The surface we are looking at is mostly helical, with a stretch of loop along one side, and it mixes nonpolar side chains with charged ones. It belongs to a bacterial carrier domain-containing protein, and the binder that covers it is a nanobody. All the structures and binding effects I describe come from computation, and none has been measured in a laboratory.

Here is the target sequence: MTEQEILDALTRILRDLLADDSIVLTMETRRDDVDGWDSFTYVNFIAVAEMELGVRFSVTDVESFENVGAIVSQAQALRR

And here is the starting nanobody: DVQLVESGGGLVQAGGSLRLSCAASGFTFSFSTLYWGRQAPGKGREWVSGINVQTGLTAYASSVKGRFTISRDNAKNTLYLQMNNLKPEDTALYYCARIDFTIRGGRVIRKDHWGQGTQVTVSS

Predicted structure:
């Protein structure tokens, strides 16, 4: 999948989890930039992203993600 | 069949500690999103703490952060909640739950499966 395809998938996931179709994610988006993206929603978001993208993130990876771009990049790397 | 069986509840004095356990079966534990919730008398259900079992990513409600710790033992298919510095307002039926996510037509569908719960009573 391309970077943009992964980003679009993550956007759909978060829109569904938060029931907010106005959400737009960019590579620079931080968790704090999105209303309602609390710690439990983040747990759910990671789980659904793994399912959607067919990847498995490590604890170290998830703890290091500063923004959505880090998630996209790691997902792309794991899909190779 | 998904089964979630809670244990470890009881009566404890304020300031005390309890450790809850949730024995899980009927699903692949290591690929699960699990959480502890609670229901106080006469109130709705409140989520307490959750975990993505695969990554180990955890989350806590603000009311319990720093006092409660969620953990798991993958070999035993068991989820834990260590509760320290308990307060009377923590009195509730505590239950574990599994979130089952499916993706259908590009949409995320969430379904929760709950256990029966274990009673925690904190006396002042």
């Amino acid at each position: 999948m391309t970077e943009q395809e992964i980003l679009d998938a993550l956007t759909r996931i978060l829109r569904d989890l938060l029931a907010d179709d106005s959400i737009v994610l960019t590579m620079e988006t931080r968790r704090d930039d999105v209303d309602g993206w609390d710690s439990f929603t983040y747990v759910n978001f990671i789980a659904v992203a793994e399912m959607e993208l067919g990847v498995r993130f490590s604890v170290t990876d998830v703890e290091s993600f500063e923004n959505v771009g880090a998630i996209v990049s790691q997902a792309q790397a794991l899909r190779r | 069949d998904v089964q979630l069986v809670e244990s470890g509840g009881g009566l404890v004095q304020a300031g005390g500690s309890l450790r809850l356990s949730c024995a899980a079966s009927g699903f692949t534990f290591s690929f699960s999103t699990l959480y502890w919730g609670r229901q106080a008398p006469g109130k709705g259900r409140e989520w307490v703490s959750g975990i993505n079992v695969q990554t180990g990513l955890t989350a806590y409600a603000s009311s319990v952060k720093g006092r409660f710790t969620i953990s798991r033992d993958n070999a035993k298919n068991t989820l834990y909640l260590q509760m320290n510095n308990l307060k009377p307002e923590d009195t509730a039926l505590y239950y574990c739950a599994r979130i089952d996510f499916t993706i259908r037509g590009g949409r995320v569908i969430r379904k929760d499966h709950w256990g029966q719960g274990t009673q925690v009573t904190v006396s002042s």

Residues are numbered straight along each chain, with no antibody numbering scheme. Each round makes one or more swaps in the working design, meaning the best nanobody so far, and is judged against it.

Round one is R107N, in the binder's CDR3 loop, and predicted binding drops. The swap trades a long, positive side chain for a short, neutral one. Neither version can be placed reliably on the target, so I have no contacts to explain the loss.

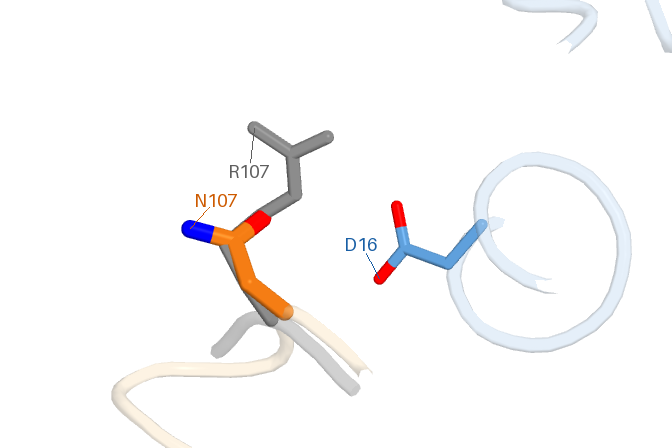
R107N is shown with the old side chain in gray, the new one in orange and target D16 in blue. In every panel, a dashed line is a polar contact in that particular model; the text follows the consensus of the predictions, so the two can differ.

With G50R in place, in CDR2, modelled binding is weaker than for the working design. Arginine needs far more room than glycine, but without a trustworthy pose, crowding is only a guess.

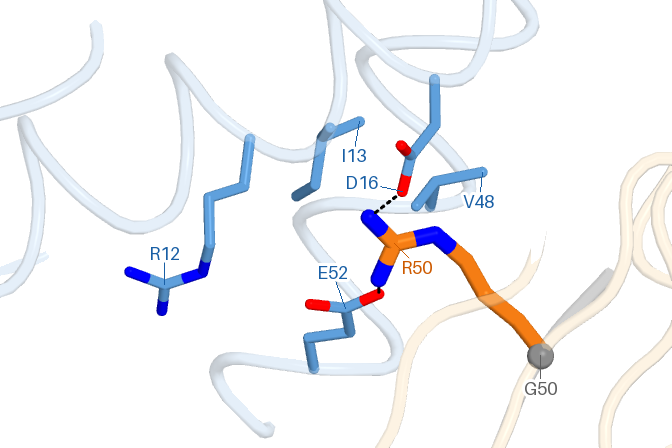
G50R is shown with target R12, I13, D16, V48 and E52, the old binder overlaid on the new pose.

V108K, in CDR3, likely disfavors complex formation. A compact, greasy side chain becomes long and charged. Perhaps this position needs to be nonpolar, though the docking is too uncertain to say what it meets.

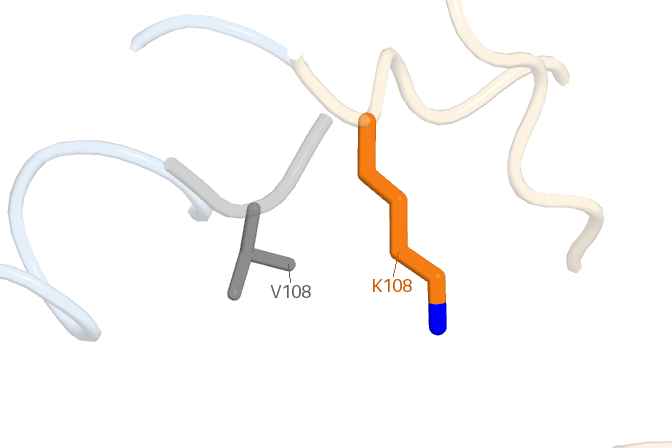
V108K is shown with the old binder overlaid on the new pose and no target residue near enough to draw.

For round four, L57M+V108N, predicted affinity is compromised. Binder position 57 stays nonpolar and becomes more flexible, while 108 turns polar. With both changed together and no settled complex, we cannot divide the blame.

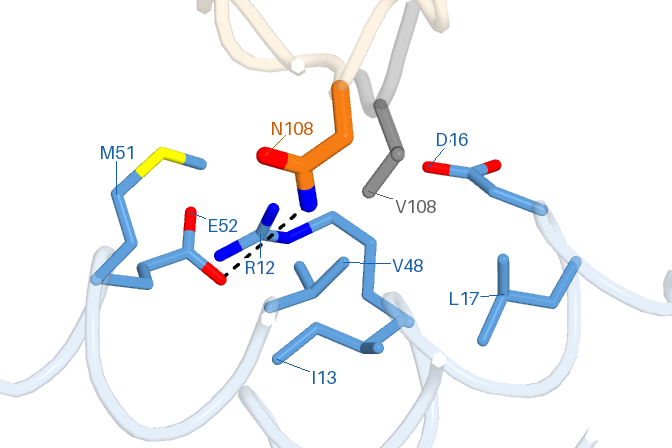
V108N is shown with target residues including I13, D16, L17 and V48.

Given F31Y+T55D, computed binding falls. This pair adds a hydroxyl to a ring in CDR1 and a negative charge to CDR2. The placement remains uncertain, and either swap could be responsible.

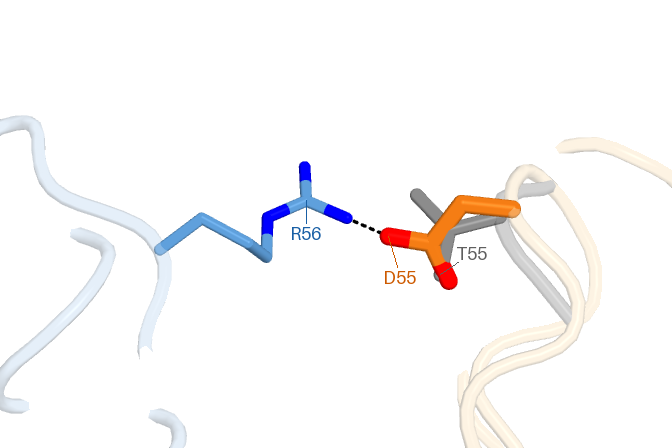
T55D is shown with target R56, the old binder overlaid on the new pose.

With F101N in CDR3, expected binding is about the same as for the working design. Losing an aromatic ring is a big chemical change, but a tie between two designs that lack a dependable pose says little about what the ring could do in a formed interface.

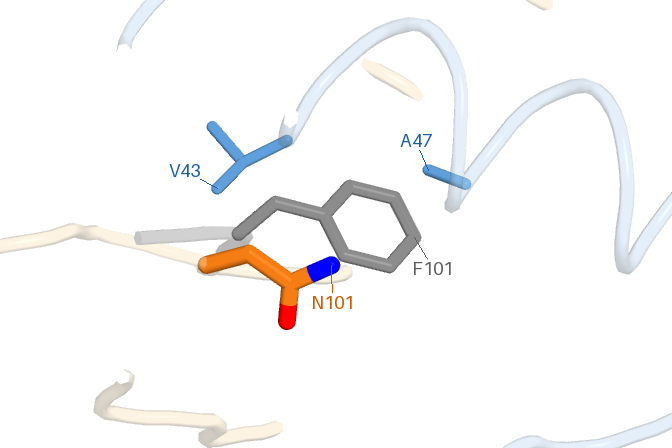
F101N is shown with target V43 and A47, the old binder overlaid on the new pose.

F101Y+R110K likely leaves complex formation about where it is. Both CDR3 swaps are conservative, one keeping the ring and the other the positive charge. There are no reliable contacts to compare, and the pair is not kept.

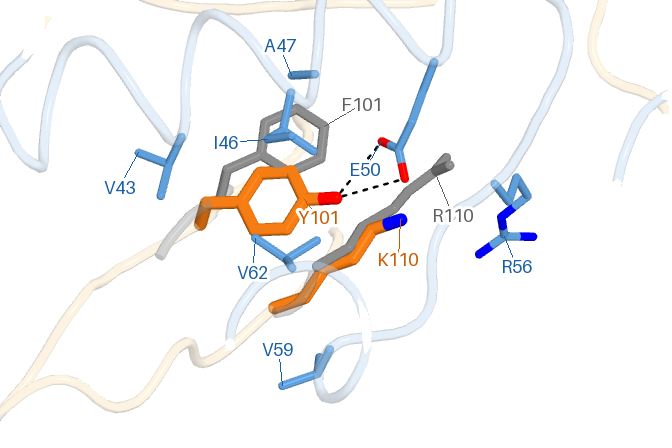
F101Y+R110K is shown with target residues including V43, I46, E50 and R56, the old binder overlaid on the new pose.

For I99H, also in CDR3, predicted affinity is essentially unaltered. A polar ring replaces a branched hydrocarbon, the complex stays unresolved, and we keep the isoleucine.

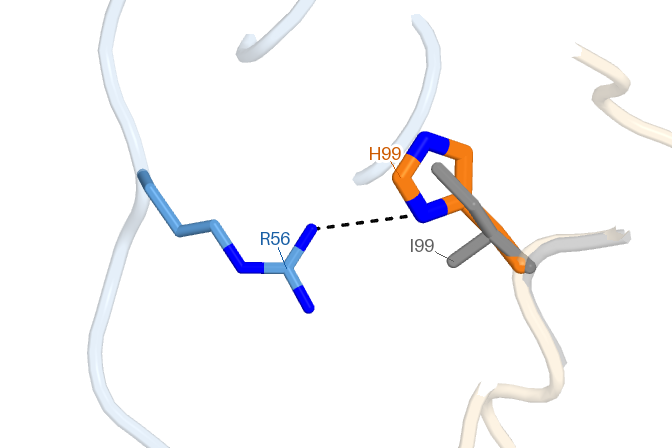
I99H is shown with target R56, the old binder overlaid on the new pose.

Round nine is R107Y, and modelled binding drops. Tyrosine, like asparagine earlier, removes the positive charge here. That suggests the charge is useful, although neither pose is firm enough to show a partner. Our working design is still the starting sequence.

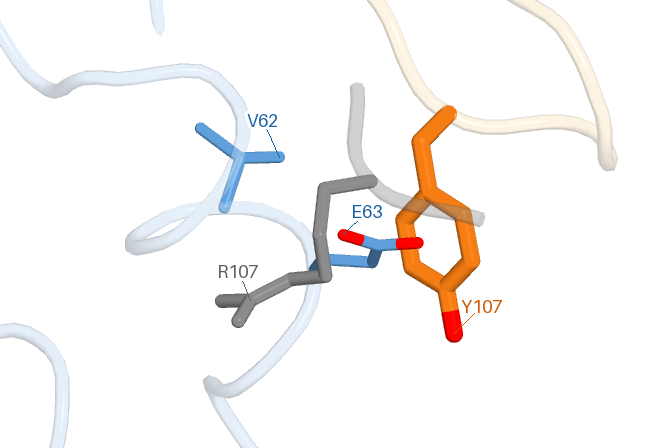
R107Y is shown with target V62 and E63, the old binder overlaid on the new pose.

With F31E in CDR1, predicted binding is stronger than for the working design. With phenylalanine the nanobody has no well-defined placement. With glutamate it does, and binder E31 lies against target R56 and forms a salt bridge to it. A reasonable inference is that pairing opposite charges at this target loop helps orient the whole binder. We carry F31E forward.

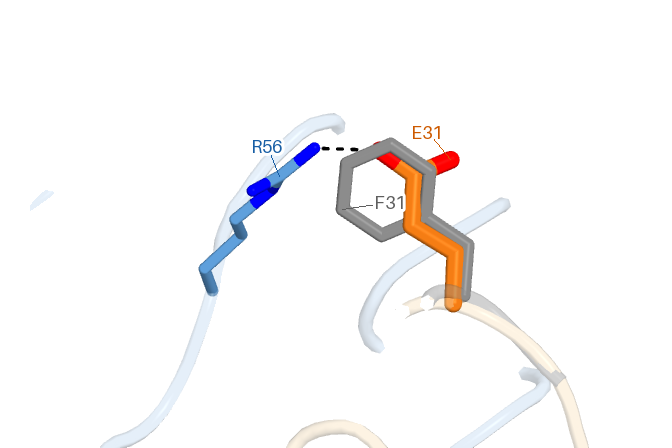
F31E is shown with target R56.

V108N, now on its own, likely disfavors complex formation, and by a wide margin. In the working design, binder V108 nestles against target I13, D16 and V48, and its backbone hydrogen-bonds to D16. With asparagine, the defined pose is lost. Asparagine has the same backbone to offer, so the trouble is probably its polar amide, which suits the target's isoleucine and valine poorly. That reading also fits the earlier lysine.

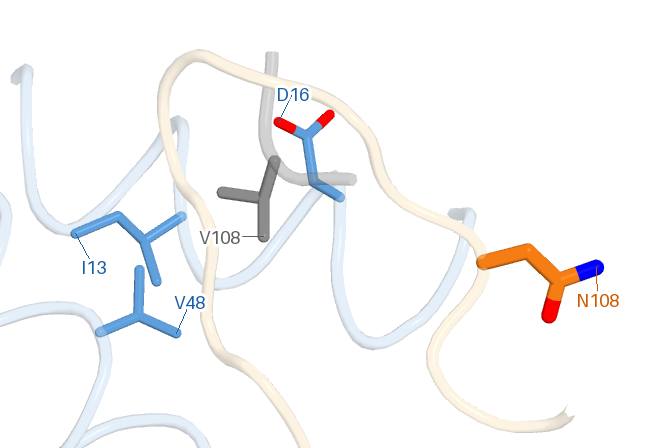
V108N is shown with target I13, D16 and V48, the variant overlaid on the earlier design's pose.

For I99W, computed affinity is compromised. Binder I99 rests against the ring of target F40, and with tryptophan there the complex can no longer be modelled with confidence. Both side chains are hydrophobic, so I suspect the size or shape of the indole. The isoleucine stays.

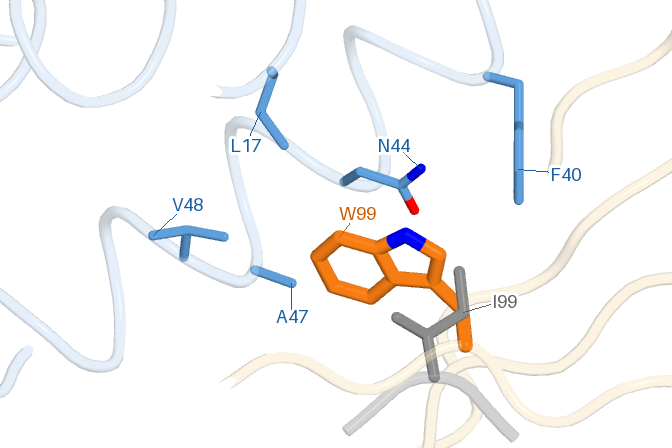
I99W is shown with target L17, F40, N44, A47 and V48.

Given Q54R+T55I, in CDR2, predicted binding rises sharply. Beforehand, binder Q54 hydrogen-bonds to target E50 and leans on target R56. Arginine turns the E50 contact into a salt bridge and adds a hydrogen bond to the backbone of target F57. It still lies against R56, even though this brings two positive charges close together.

Next door, binder T55 contacts target F57 and V62, whereas isoleucine sits against V59 and V62, a natural match of hydrocarbon with hydrocarbon. Farther off, the binder's framework residue Y60 gains a backbone hydrogen bond to target S39. Both swaps make chemical sense, and this round cannot separate their shares. Both join the working design.

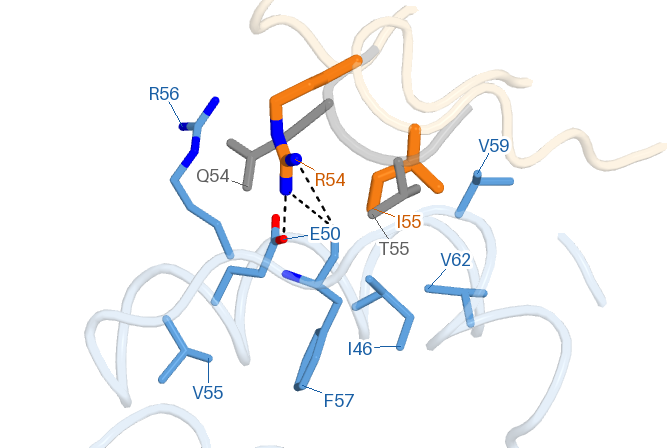
Q54R+T55I is shown with target residues including E50, R56, F57, V59 and V62.

With R54N in place, modelled binding is far weaker than for the working design. The salt bridge to target E50, the hydrogen bond to F57 and the contact with R56 all disappear. The nanobody adopts a different pose, in which its N54 only grazes target L17. So arginine's reach and charge seem to help hold the arrangement together, outweighing any repulsion from target R56. We keep the arginine.

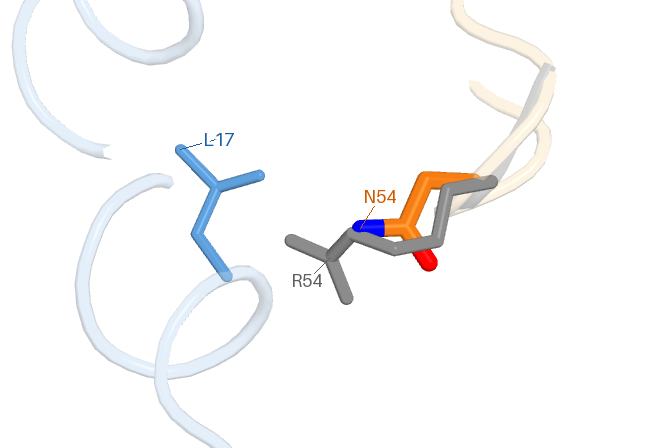
R54N is shown with target L17, the old binder overlaid on the new pose.

T33V, in CDR1, likely favors complex formation. Binder T33 just brushes target V43, N44 and A47. Valine brushes the same residues, and target F40 as well. The two side chains are nearly the same shape, with a methyl standing in for a hydroxyl. Such light contacts hardly explain the gain, but it may be less costly to shield a methyl from water over this largely nonpolar stretch of helix. T33V is carried forward.

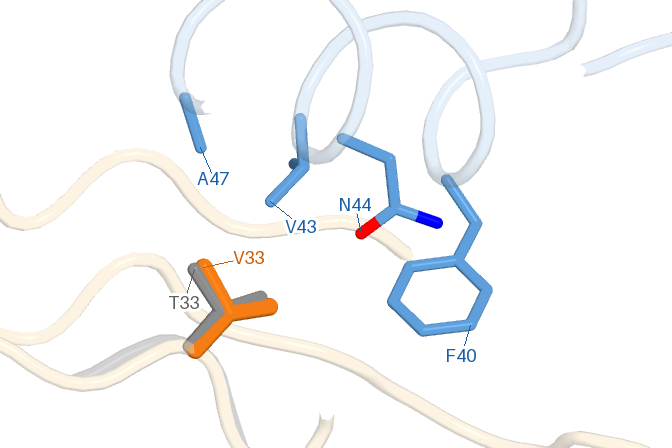
T33V is shown with target F40, V43, N44 and A47.

For I99M+R107H, expected affinity is compromised. At binder position 99, isoleucine's contact with target F40 gives way to methionine's contact with N44. At 107, arginine's salt bridge to target D16 is replaced by a histidine that touches D16 and hydrogen-bonds to it.

The effects also spread. Binder Y35 gains a hydrogen bond to target N44, but binder I55 loses its contact with target V59, and binder F101 comes away from target L17 and N44. Both the lost charge pair and the looser packing could matter, and the former would fit the other swaps at 107. We cannot assign the loss to either swap, and neither is kept.

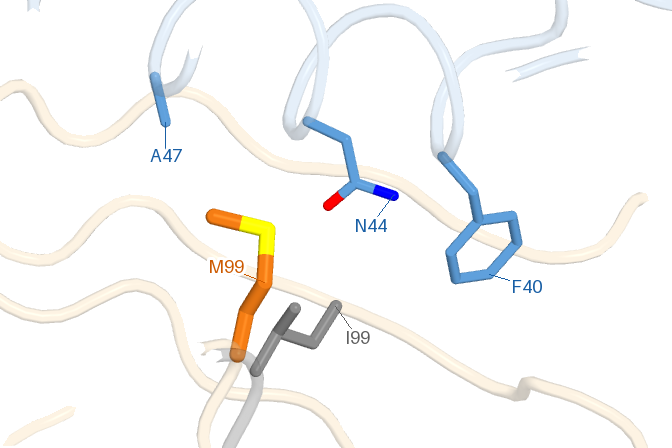
I99M is shown with target F40, N44 and A47.

Given V33W, computed binding drops. Where valine lightly meets target F40, V43, N44 and A47, tryptophan presses on A47, and binder F101 gains a contact with that alanine too. Firmer contact at one spot need not make a better interface. The contacts leave the cause open, though the large ring may fit awkwardly against the helix. Valine stays.

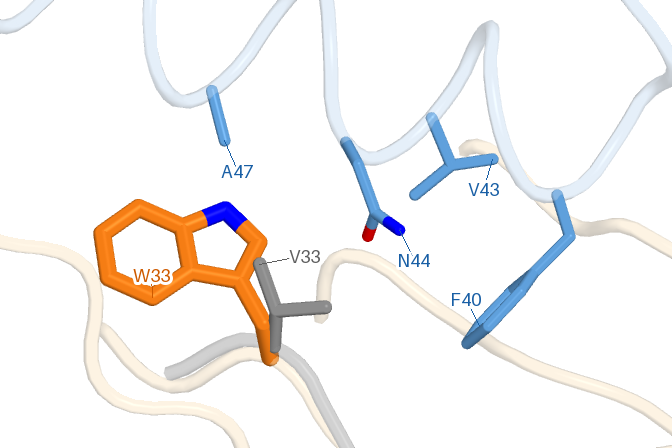
V33W is shown with target F40, V43, N44 and A47.

With R54W in place, predicted binding is much weaker than for the working design. Tryptophan still lies against target R56, and the like-charge pairing is gone, but so are the salt bridge to target E50 and the hydrogen bond to the F57 backbone. Taken with asparagine, this suggests that those polar links are what make arginine valuable, and that bulk cannot replace them.

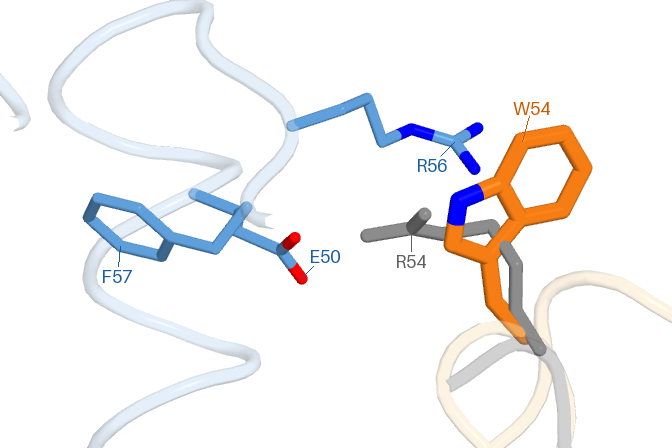
R54W is shown with target E50, R56 and F57.

The best design of the series therefore carries F31E+T33V+Q54R+T55I. Its predicted binding is far better than that of the start, and its interface is modelled with confidence.

Here is its sequence: DVQLVESGGGLVQAGGSLRLSCAASGFTFSESVLYWGRQAPGKGREWVSGINVRIGLTAYASSVKGRFTISRDNAKNTLYLQMNNLKPEDTALYYCARIDFTIRGGRVIRKDHWGQGTQVTVSS

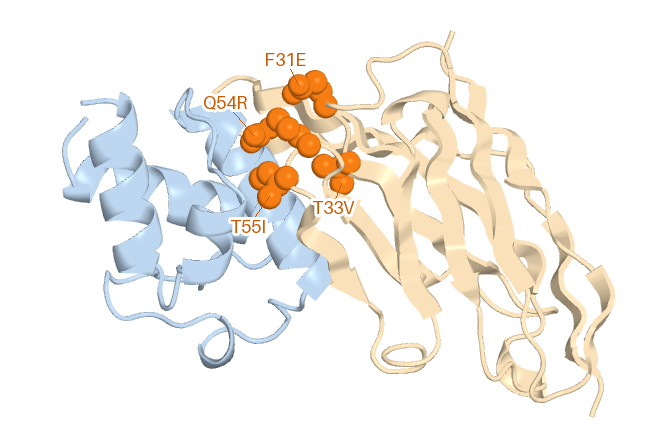
The whole final complex is shown with the target in pale blue, the binder in pale orange and the side chains that differ from the start as orange spheres.

So what does this target want from a binder? The predictions favor nonpolar cover for its helices. Binder Y35, W47, A59 and I99 gather around target F40. Binder L57 lies on target Y42, V43, I46 and V62, while binder I55 meets target V59 and V62. In CDR3, F101, I103 and V108 cover the patch around target V48. Much of that rests on the modelled structure alone, and F101 is varied only in designs without a reliable pose, where it makes little difference. The clearest preferences are for compact, branched hydrocarbons: valine at binder positions 33 and 108, and isoleucine over tryptophan at 99.

Around that cover, the predictions favor matched charges: binder E31 for target R56, binder R54 for target E50, and binder R107 for target D16. Backbone hydrogen bonds from binder Y60 and V108 to target S39 and D16, respectively, complete the fit. What they advise against in the binder is a polar or charged side chain at 108, the bulk of tryptophan at 33 or 99, and giving up the arginine at 107 or, above all, at 54.